Mutating an antibody against beta-2-microglobulin

The starting design was an antibody Fv whose VH and VL domains lay across the strands and neighboring loops of beta-2-microglobulin from Rostroraja eglanteria. All structures and binding outcomes here were computed predictions, not measurements.

Target sequence: SPPQVVVYTYKPVVHGEKNTLLCHAKEFNPPNVELQLFEDGNVFSQANQTDLSFESNWKFKLTKFIELIPREDVEYSCHVMYMGKTSIYKLESF

Starting design: VH: EVTLKESGPALVKPTQTLTLTCTFSGFSLSTFGEAVGWIRQPPGKALEWLANIYSDDDKRYNPSLKNRLTISKDTSKNQVVLTMTNMDPVDTATYYCARIQLRAFDVWGQGTMVTVSS VL: DIQMTQSPSSLSASVGDRVTITCLASEDIYRVLAWYQQKPGKAPKLLIYAASMLESGVPSRFSGSGSGTDYTLTISSLQPEDFATYYCQQGRNYPYTFGGGTKVEIK

Computed backbone of the complex, before any changes:
Amino acid sequence: SPPQVVVYTYKPVVHGEKNTLLCHAKEFNPPNVELQLFEDGNVFSQANQTDLSFESNWKFKLTKFIELIPREDVEYSCHVMYMGKTSIYKLESF
Amino acid sequence: EVTLKESGPALVKPTQTLTLTCTFSGFSLSTFGEAVGWIRQPPGKALEWLANIYSDDDKRYNPSLKNRLTISKDTSKNQVVLTMTNMDPVDTATYYCARIQLRAFDVWGQGTMVTVSS
Amino acid sequence: DIQMTQSPSSLSASVGDRVTITCLASEDIYRVLAWYQQKPGKAPKLLIYAASMLESGVPSRFSGSGSGTDYTLTISSLQPEDFATYYCQQGRNYPYTFGGGTKVEIK
Repeated sequence: SPPQVVVYTYKPVVHGEKNTLLCHAKEFNPPNVELQLFEDGNVFSQANQTDLSFESNWKFKLTKFIELIPREDVEYSCHVMYMGKTSIYKLESF
Repeated sequence: EVTLKESGPALVKPTQTLTLTCTFSGFSLSTFGEAVGWIRQPPGKALEWLANIYSDDDKRYNPSLKNRLTISKDTSKNQVVLTMTNMDPVDTATYYCARIQLRAFDVWGQGTMVTVSS
Repeated sequence: DIQMTQSPSSLSASVGDRVTITCLASEDIYRVLAWYQQKPGKAPKLLIYAASMLESGVPSRFSGSGSGTDYTLTISSLQPEDFATYYCQQGRNYPYTFGGGTKVEIK
């Protein structure tokens, strides 16, 4: 089953303040997934990632994240590659 | 397993300062991405957010409480402390601490009832 | 501050009924919306976060939907343990704010 994905900032956005962009993927099996965080067309090459983990229902979860100062004039997204397919999830506007 | 527990006085007099301690286990506020918040609920009424503290020591308060609140953490003891000054009978409520994940409260303490009366 | 208006304030339902609870935000909250269940004398329990994401361990009969200002919690087939008060919460802006609650009672 494909992952359920949410793209969030860690805290409510306050203009000019440091925050963290997060991409949560959950409820997927098999565990082979790749998450990448983007600002417009540019990948955040040094984003951090949690250890892959699973729940008692044998479904996996994974989070990709990076610290940044959010900009209103750009689009943030998470590209999720799973079983040969790429899906793009956008951060909702702040 | 993540758990949180509130402790503090059950009764305070008007004008006194309330100090509540949240002791938690199963996570650490020294770990990136972790945060704890305080929420209260007057008897029979809706929930009201009070304050958050984050692993990077960022602190956010409900502005409706006009600088009556102070939140701090002791990461070595896995504790968060909320102080609320100038208590009034309208502050009578159950006070909860909770872990914050994705701007929601995913694990709550059992709550502690605080009554403000003469 | 973002006001959250929850409706109905109470409802009566039978086991097996489909129950729908709504939450209206005073401005767009961009799906930064959680749903909680609270039983008398107990702390709230997170059911749904990010408007539609089911918290681990929560039965699949609970679902959330909505966008913009309008959000819905649905219980597809009400069970005896679901009689409780339900709250929505926005995390879009500080201060975080909660709806007034919906009490679900046995008919």

Numbering is sequential along each chain, rather than by an antibody scheme. Binder residues are labeled VH or VL, and unlabeled ones belong to the target.

VH gathered around the target's Tyr8 to Pro12 stretch, with VH Asp56 and VH Asp58 forming salt bridges to Lys11. VL reached from Gln4, Val6 and Lys26 to the target's tail, Glu92 to Phe94. Each candidate was made from the best design so far, called the parent.

The first candidate combined VL Val32→Leu, VL Met53→Ser and VL Ser56→Asn. The valine had touched Tyr8, the methionine had covered Gln4, Val6 and Lys26, and the serine had hydrogen-bonded to the target's Glu55. The short version: likely worse binding. The asparagine bonded to the target's Ser56 instead, but the other replacements only grazed the surface, so lost packing may have been the cost.

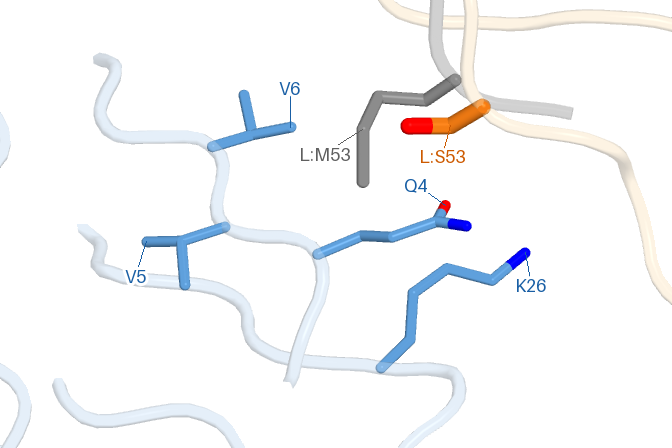
VL Met53→Ser beside target Gln4, Val6 and Lys26, with the old side chain gray, the new one orange and target residues blue. In every panel, a dashed line is a polar contact in that particular model; the description keeps to bonds found in a majority of the models.

Next came VH Glu34→Met, VH Leu102→Tyr and VL Met53→Asn. The glutamate had made a backbone hydrogen bond to Tyr10, the leucine had rested on Tyr8 and His24, and the methionine on Gln4, Val6 and Lys26. Predicted affinity was neither gained nor lost, and the parent stayed. Both VH positions kept their contacts, while the asparagine merely brushed Val5 and Val6.

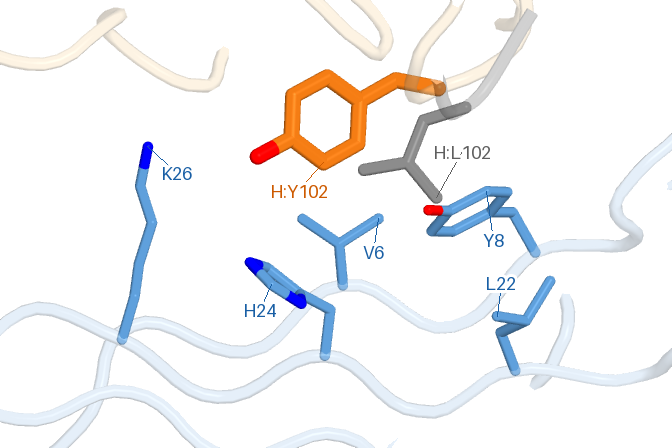
VH Leu102→Tyr beside target Tyr8, Leu22 and His24.

VH Leu102→Tyr, over Tyr8 and His24, was then paired with VH Phe32→Ile, whose original ring lay against Thr20 and Phe65. The predicted verdict was an improved binder, which became the parent. The isoleucine kept Phe65, the tyrosine kept the leucine's partners, and VH Ser55 gained a backbone hydrogen bond to Tyr10. A ring may suit the aromatic Tyr8 and His24 patch, though neither mutation was tested alone.

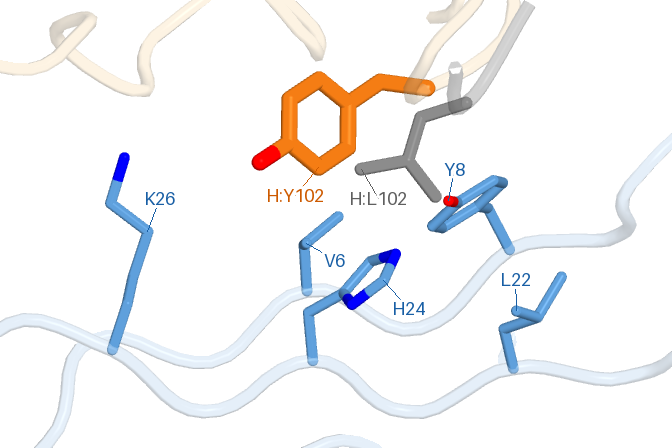
VH Leu102→Tyr with target Val6, Tyr8, His24 and Lys26.

VL Met53→Asn and VL Asn93→Gly changed a residue now resting on Gln4 and another grazing Pro12. Were the binder to take on both, no change in binding would be expected, so neither was kept. The replacements only skimmed Val6 and Pro12, suggesting that little depended on the old side chains.

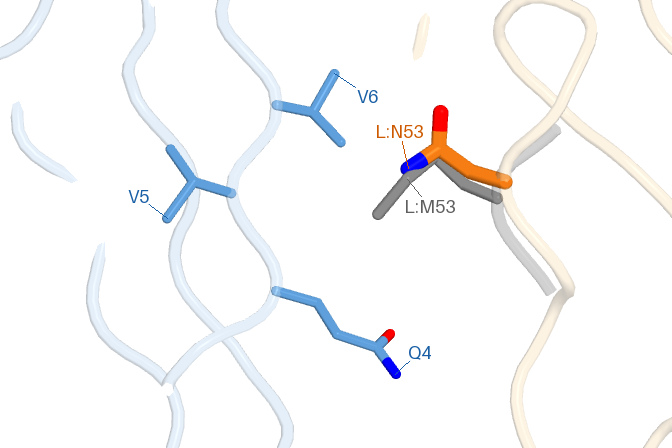
VL Met53→Asn beside target Gln4, Val5 and Val6.

Another candidate carried VH Tyr54→Asp, VH Tyr102→Trp and VL Tyr96→Gln. These tyrosines had lain against Tyr10 and Lys11, Tyr8 and His24, and Pro12, respectively. Here the mutations lowered predicted binding sharply. The aspartate formed a salt bridge to Lys11 and the tryptophan reached Leu22, but the glutamine let go of Pro12 and VH Ser55 lost its bonds to Tyr10. The gains apparently could not offset a looser hold on that loop.

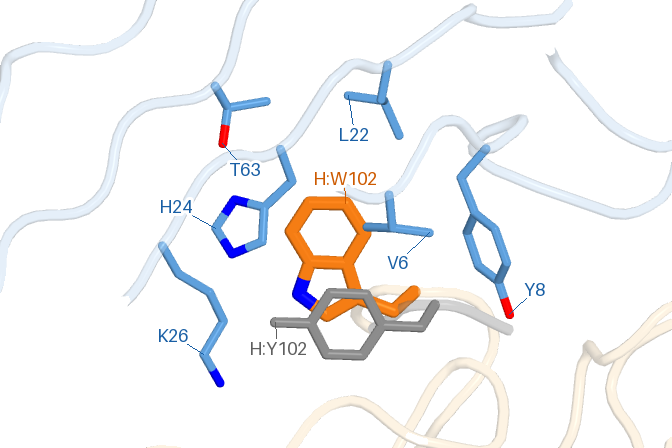
VH Tyr102→Trp beside target Tyr8, Leu22 and His24.

VH Ile100→Val, at a position with no steady target contact, was tried with VL Asn93→Gly at the edge of Pro12. Applied to the parent, the pair was predicted to be binding-neutral and was set aside. Neither replacement engaged the target more closely, consistent with peripheral roles.

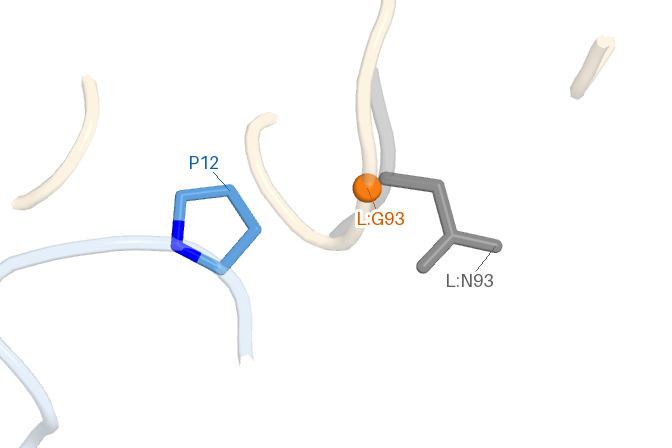
VL Asn93→Gly beside target Pro12.

VL Met53→Asn returned with VL Gly91→Glu, altering the contact with Gln4 and a glancing one with Pro12. In short, binding was likely unchanged, and the parent stood. The asparagine barely reached Val6, and the glutamate found no charged partner on the target, perhaps explaining why it added nothing.

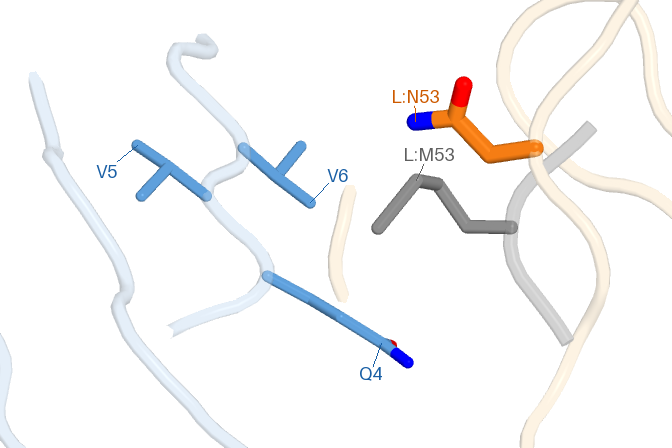
VL Met53→Asn with target Gln4, Val5 and Val6.

VH Arg60→Tyr, VH Tyr102→Phe and VL Gly91→Asp followed. The arginine had formed a salt bridge to Glu17, the tyrosine had covered Tyr8 and His24, and the glycine had skimmed Pro12. As a result of these mutations, predicted affinity fell. The phenylalanine retained its packing, but the salt bridge vanished and VH Arg103 lost its bond to the Thr9 backbone. Those polar losses were a plausible cause.

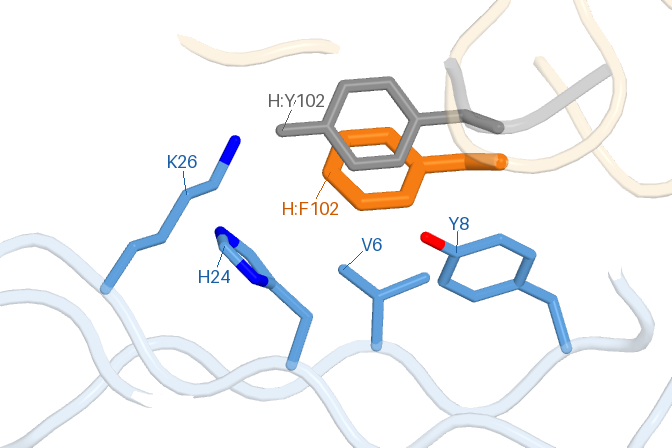
VH Tyr102→Phe beside target Val6, Tyr8 and His24.

The next candidate joined VH Tyr54→Trp, VH Arg103→Asn and VL Val32→Asp. The tyrosine had rested on Tyr10 and Lys11, and the valine had grazed Ser93. The arginine had bonded to Thr9 and Ser93 while lying along Lys11 and Pro12. The computed verdict was an impaired binder. Tryptophan kept the tyrosine's partners, but asparagine held only the Thr9 backbone, aspartate made no steady contact, and VH Ser55 released Tyr10. Losing the arginine's reach may have contributed.

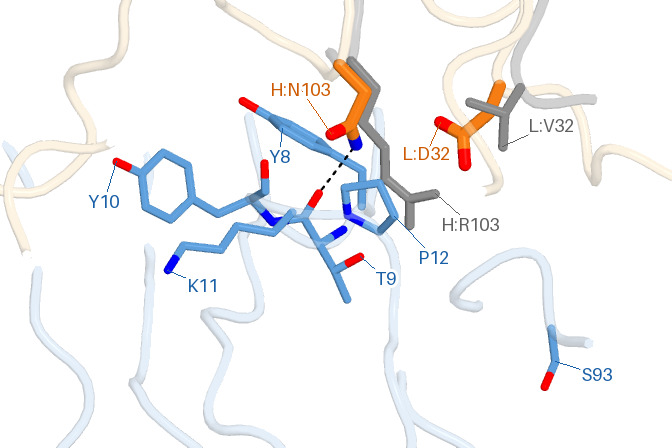
VH Arg103→Asn and VL Val32→Asp near target Thr9, Lys11, Pro12 and Ser93.

VH Gly33→Lys and VH Tyr54→Ser replaced a glycine lightly touching Tyr10 and Leu22, and the ring against Tyr10 and Lys11. Taking on both would be expected to weaken binding. The lysine spread across Tyr10, Thr20, Leu22 and Phe65, but the new serine missed Lys11 and VH Ser55 again lost Tyr10. Extra packing nearby seemed a poor substitute.

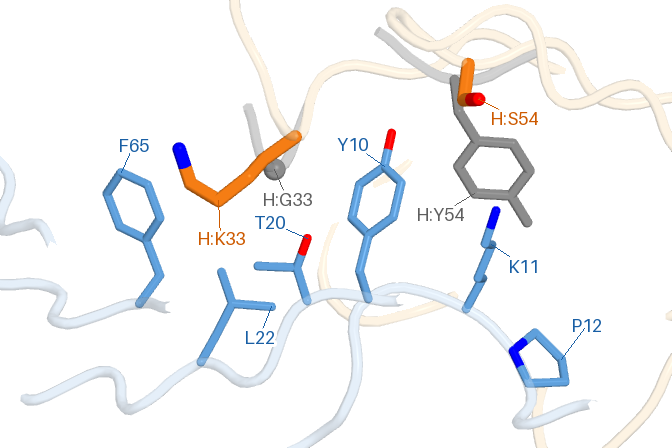
VH Gly33→Lys and VH Tyr54→Ser among target Tyr10, Lys11, Leu22 and Phe65.

Then came VH Glu34→Met, VH Ala35→Gln and VH Ile100→Val. The glutamate's backbone had bonded to Tyr10, the alanine had barely reached it, and the isoleucine had no steady contact. Here the mutations raised predicted binding, and all were carried forward. Glutamine settled against Tyr10, methionine kept the backbone bond, and VH Tyr102 gained bonds to Tyr8 and Lys26, although VH Arg60 lost Glu17. Fuller coverage of Tyr10 was a plausible reason, but the glutamine's effect was never isolated.

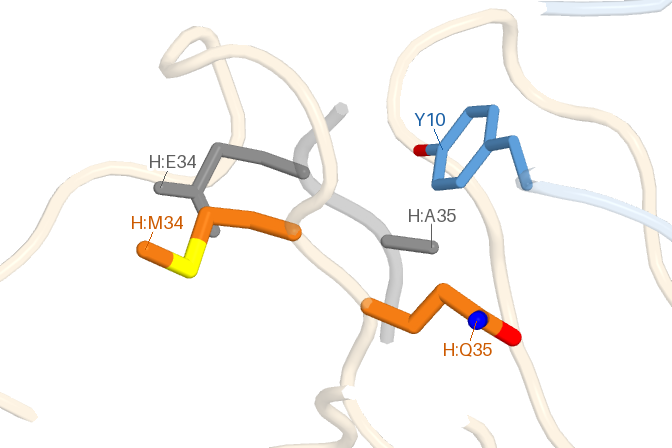
VH Glu34→Met and VH Ala35→Gln beside target Tyr10.

On this parent, VH Tyr54→Asn and VH Tyr102→Phe altered the ring on Tyr10 and Lys11 and the one contacting Val6, Tyr8, His24 and Lys26. The short version was likely much worse binding. Asparagine held Tyr10 but not Lys11, while phenylalanine, lacking a hydroxyl, lost the bond to Lys26. VH Met34 and VH Ser55 also lost their bonds to Tyr10, suggesting a wider disturbance.

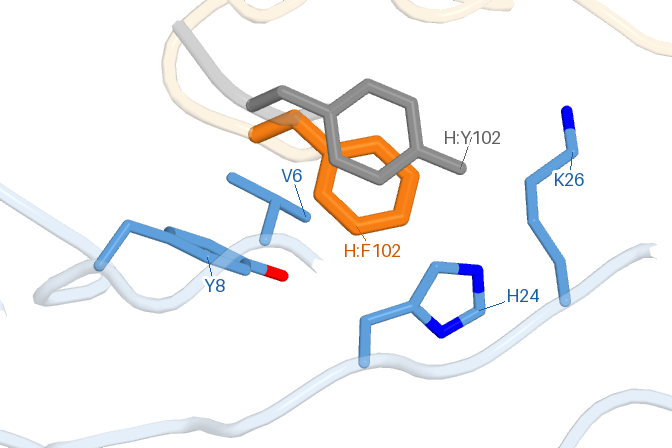
VH Tyr102→Phe with target Val6, Tyr8, His24 and Lys26.

VH Ser55→Val and VH Arg60→Ser replaced a hydrogen-bond partner of Tyr10 and a positive charge now close to Lys11. No affinity was predicted to be gained or lost, and the parent remained. Neither new residue touched the target steadily. Relief of charge repulsion, plus a new bond from VH Gln35 to the Tyr10 backbone, may have balanced the losses.

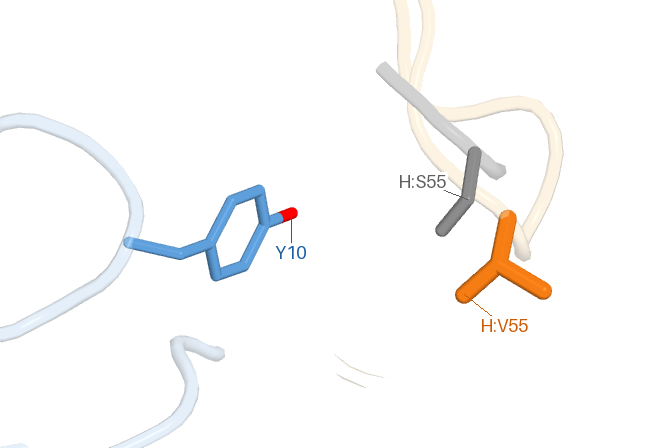
VH Ser55→Val beside target Tyr10.

VH Tyr54→Asp was next combined with VL Val32→Ser and VL Arg92→Trp. The tyrosine had covered Tyr10 and Lys11, the valine had brushed Ser93, and the arginine had lain against Phe94 and bonded to its backbone. The predicted verdict was a severely impaired binder. The pose shifted, and although aspartate engaged Tyr10 and Lys11, tryptophan only grazed Pro12. Releasing the target's tail may have helped unseat the antibody.

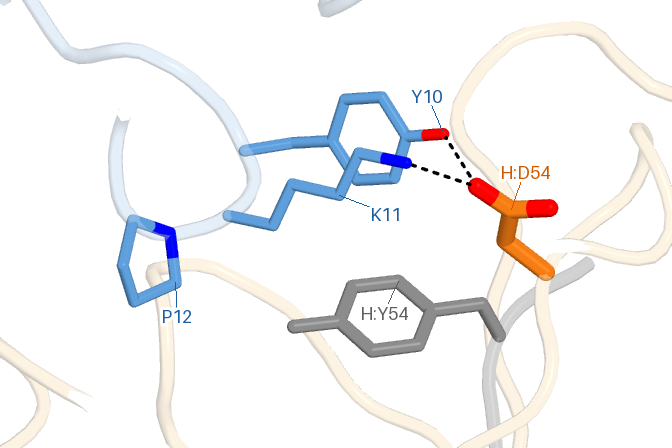
VH Tyr54→Asp beside target Tyr10, Lys11 and Pro12.

VH Gln101→Asp and VL Pro95→Ile changed a glutamine skimming Tyr8 and His24 and a proline without steady contact. Adopting them would be expected to leave binding unchanged, so they were dropped. Aspartate hydrogen-bonded to Tyr8 while VH Tyr102 lost its backbone bond there, possibly an even trade.

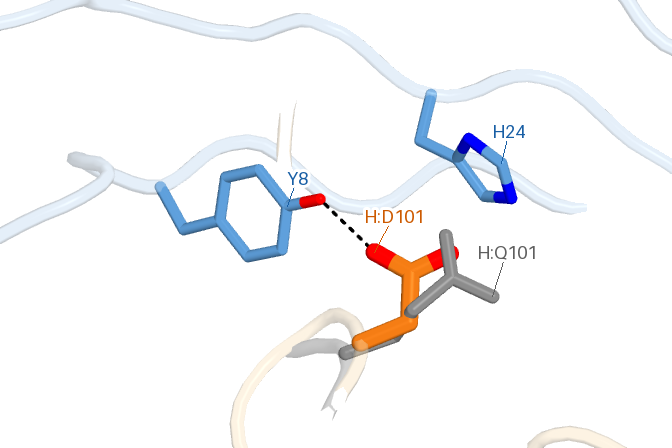
VH Gln101→Asp beside target Tyr8 and His24.

VH Gly33→Val and VL Leu54→Ser both involved light contacts, the glycine's with Tyr8, Tyr10 and Leu22, and the leucine's with Gln4. Here modeled binding went down. Valine pressed against Leu22 and Phe65, but VH Gln35 came off Tyr10 and VL Met53 off Gln4. As with the earlier lysine, a side chain in place of this glycine may have disturbed the fit around Tyr10.

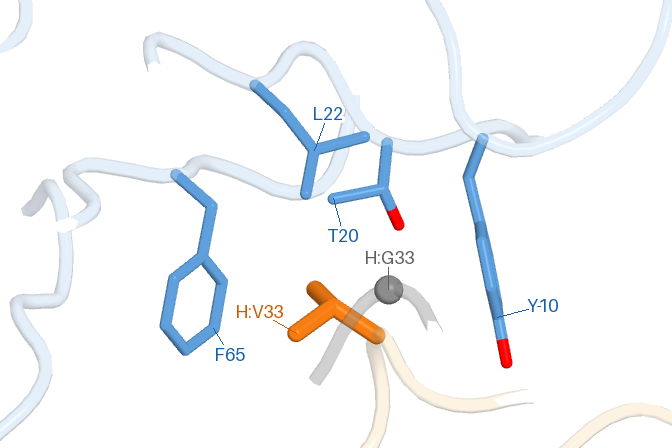
VH Gly33→Val among target Tyr10, Leu22 and Phe65.

VH Phe105→Leu, at a position without steady target contact, accompanied VL Met53→Asn, where the methionine lay on Gln4. Applied to the parent, they slightly favored predicted binding and were kept. Asparagine now hydrogen-bonded to the Val5 backbone, while leucine still made no steady contact. Earlier candidates carrying this asparagine had been neutral, so the leucine may have helped indirectly, though the contacts did not show how.

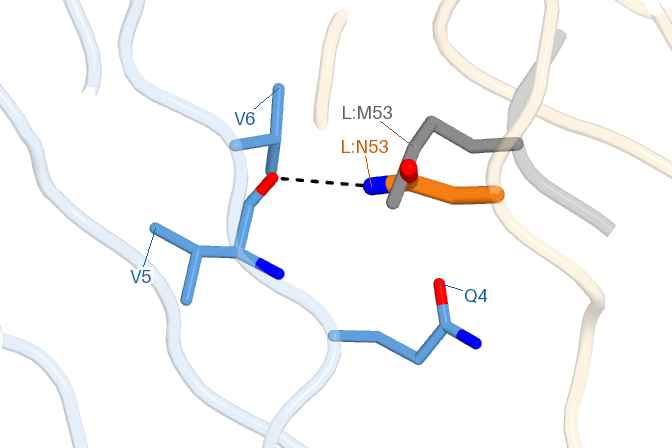
VL Met53→Asn near target Gln4, Val5 and Val6.

VH Arg103→Ser and VL Asn53→Lys replaced the arginine bonded to Thr9 and Lys11 and the asparagine bonded to Val5. In short, binding was likely far worse. The complex could not be modeled reliably, so blaming the loss of those bonds remained a conjecture.

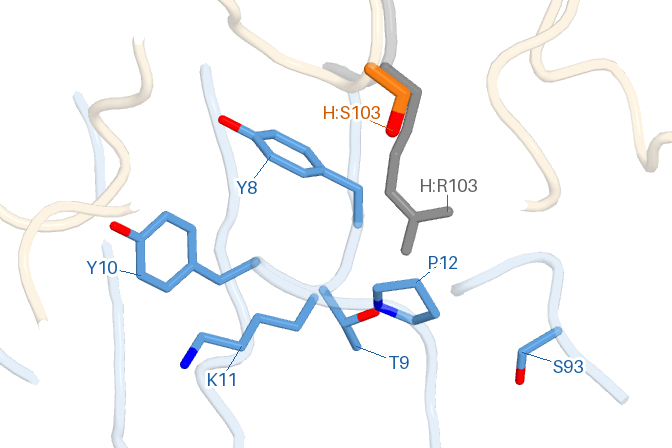
VH Arg103→Ser with target Thr9, Tyr10, Lys11 and Pro12.

VH Tyr54→Arg and VL Tyr94→Phe changed the ring on Tyr10 and Lys11 and another on Pro12. As a result, much of the predicted affinity was lost. No trustworthy pose emerged to explain it, although an arginine beside the positive Lys11 could plausibly be repelled.

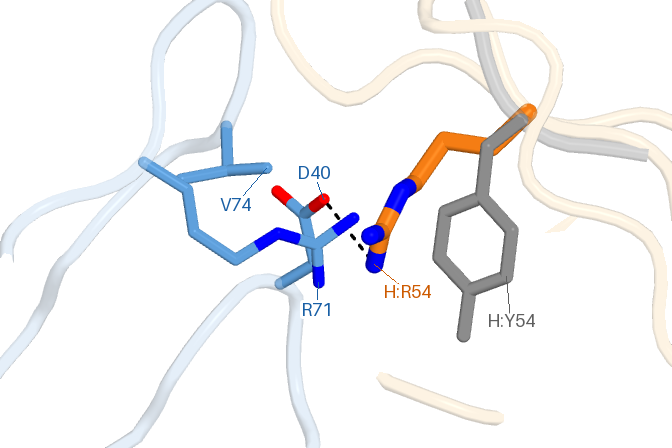
VH Tyr54→Arg near target Asp40, Arg71 and Val74, with the old binder laid onto the new pose.

The best design overall carried VH Phe32→Ile, VH Glu34→Met, VH Ala35→Gln, VH Ile100→Val, VH Leu102→Tyr, VH Phe105→Leu and VL Met53→Asn. It was predicted to bind far better than the start, with a confidently modeled interface.

Final design: VH: EVTLKESGPALVKPTQTLTLTCTFSGFSLSTIGMQVGWIRQPPGKALEWLANIYSDDDKRYNPSLKNRLTISKDTSKNQVVLTMTNMDPVDTATYYCARVQYRALDVWGQGTMVTVSS VL: DIQMTQSPSSLSASVGDRVTITCLASEDIYRVLAWYQQKPGKAPKLLIYAASNLESGVPSRFSGSGSGTDYTLTISSLQPEDFATYYCQQGRNYPYTFGGGTKVEIK

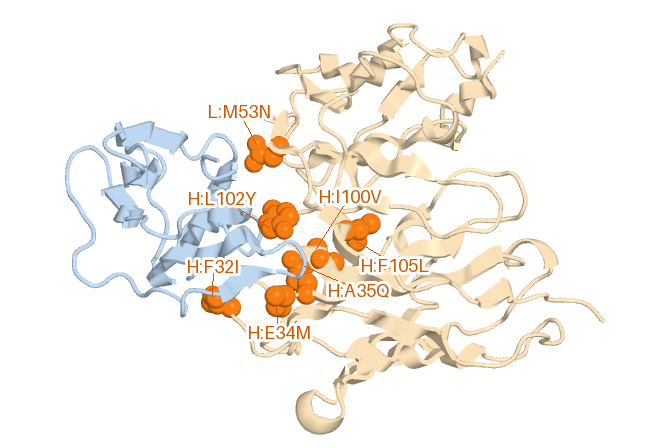
The whole final complex, with the target pale blue, the binder pale orange and side chains that differ from the start as orange spheres.

The predictions favored a binder that enclosed the target's Tyr8 to Pro12 stretch, although mutations came in groups and individual roles remained inferences. Around Tyr10, that meant tyrosine at VH 54, glutamine at VH 35 and a backbone bond from VH 34, with isoleucine at VH 32 on nearby Phe65. Aspartates at VH 56 and VH 58 complemented Lys11, and the long VH Arg103 bonded to Thr9 and the Lys11 backbone. Tyrosine at VH 102 offered a ring for Tyr8 and His24 and a hydroxyl for Lys26. At the edges, VL Tyr94 covered Pro12, VL Arg92 held the Phe94 backbone, and VL Asn53 could bond to Val5.

The predictions disfavored every candidate that replaced VH Tyr54, shortened VH Arg103, swapped VH Tyr102 for another aromatic residue or added a side chain at VH Gly33. They favored adding contacts around Tyr8 and Tyr10 while leaving those anchors in place.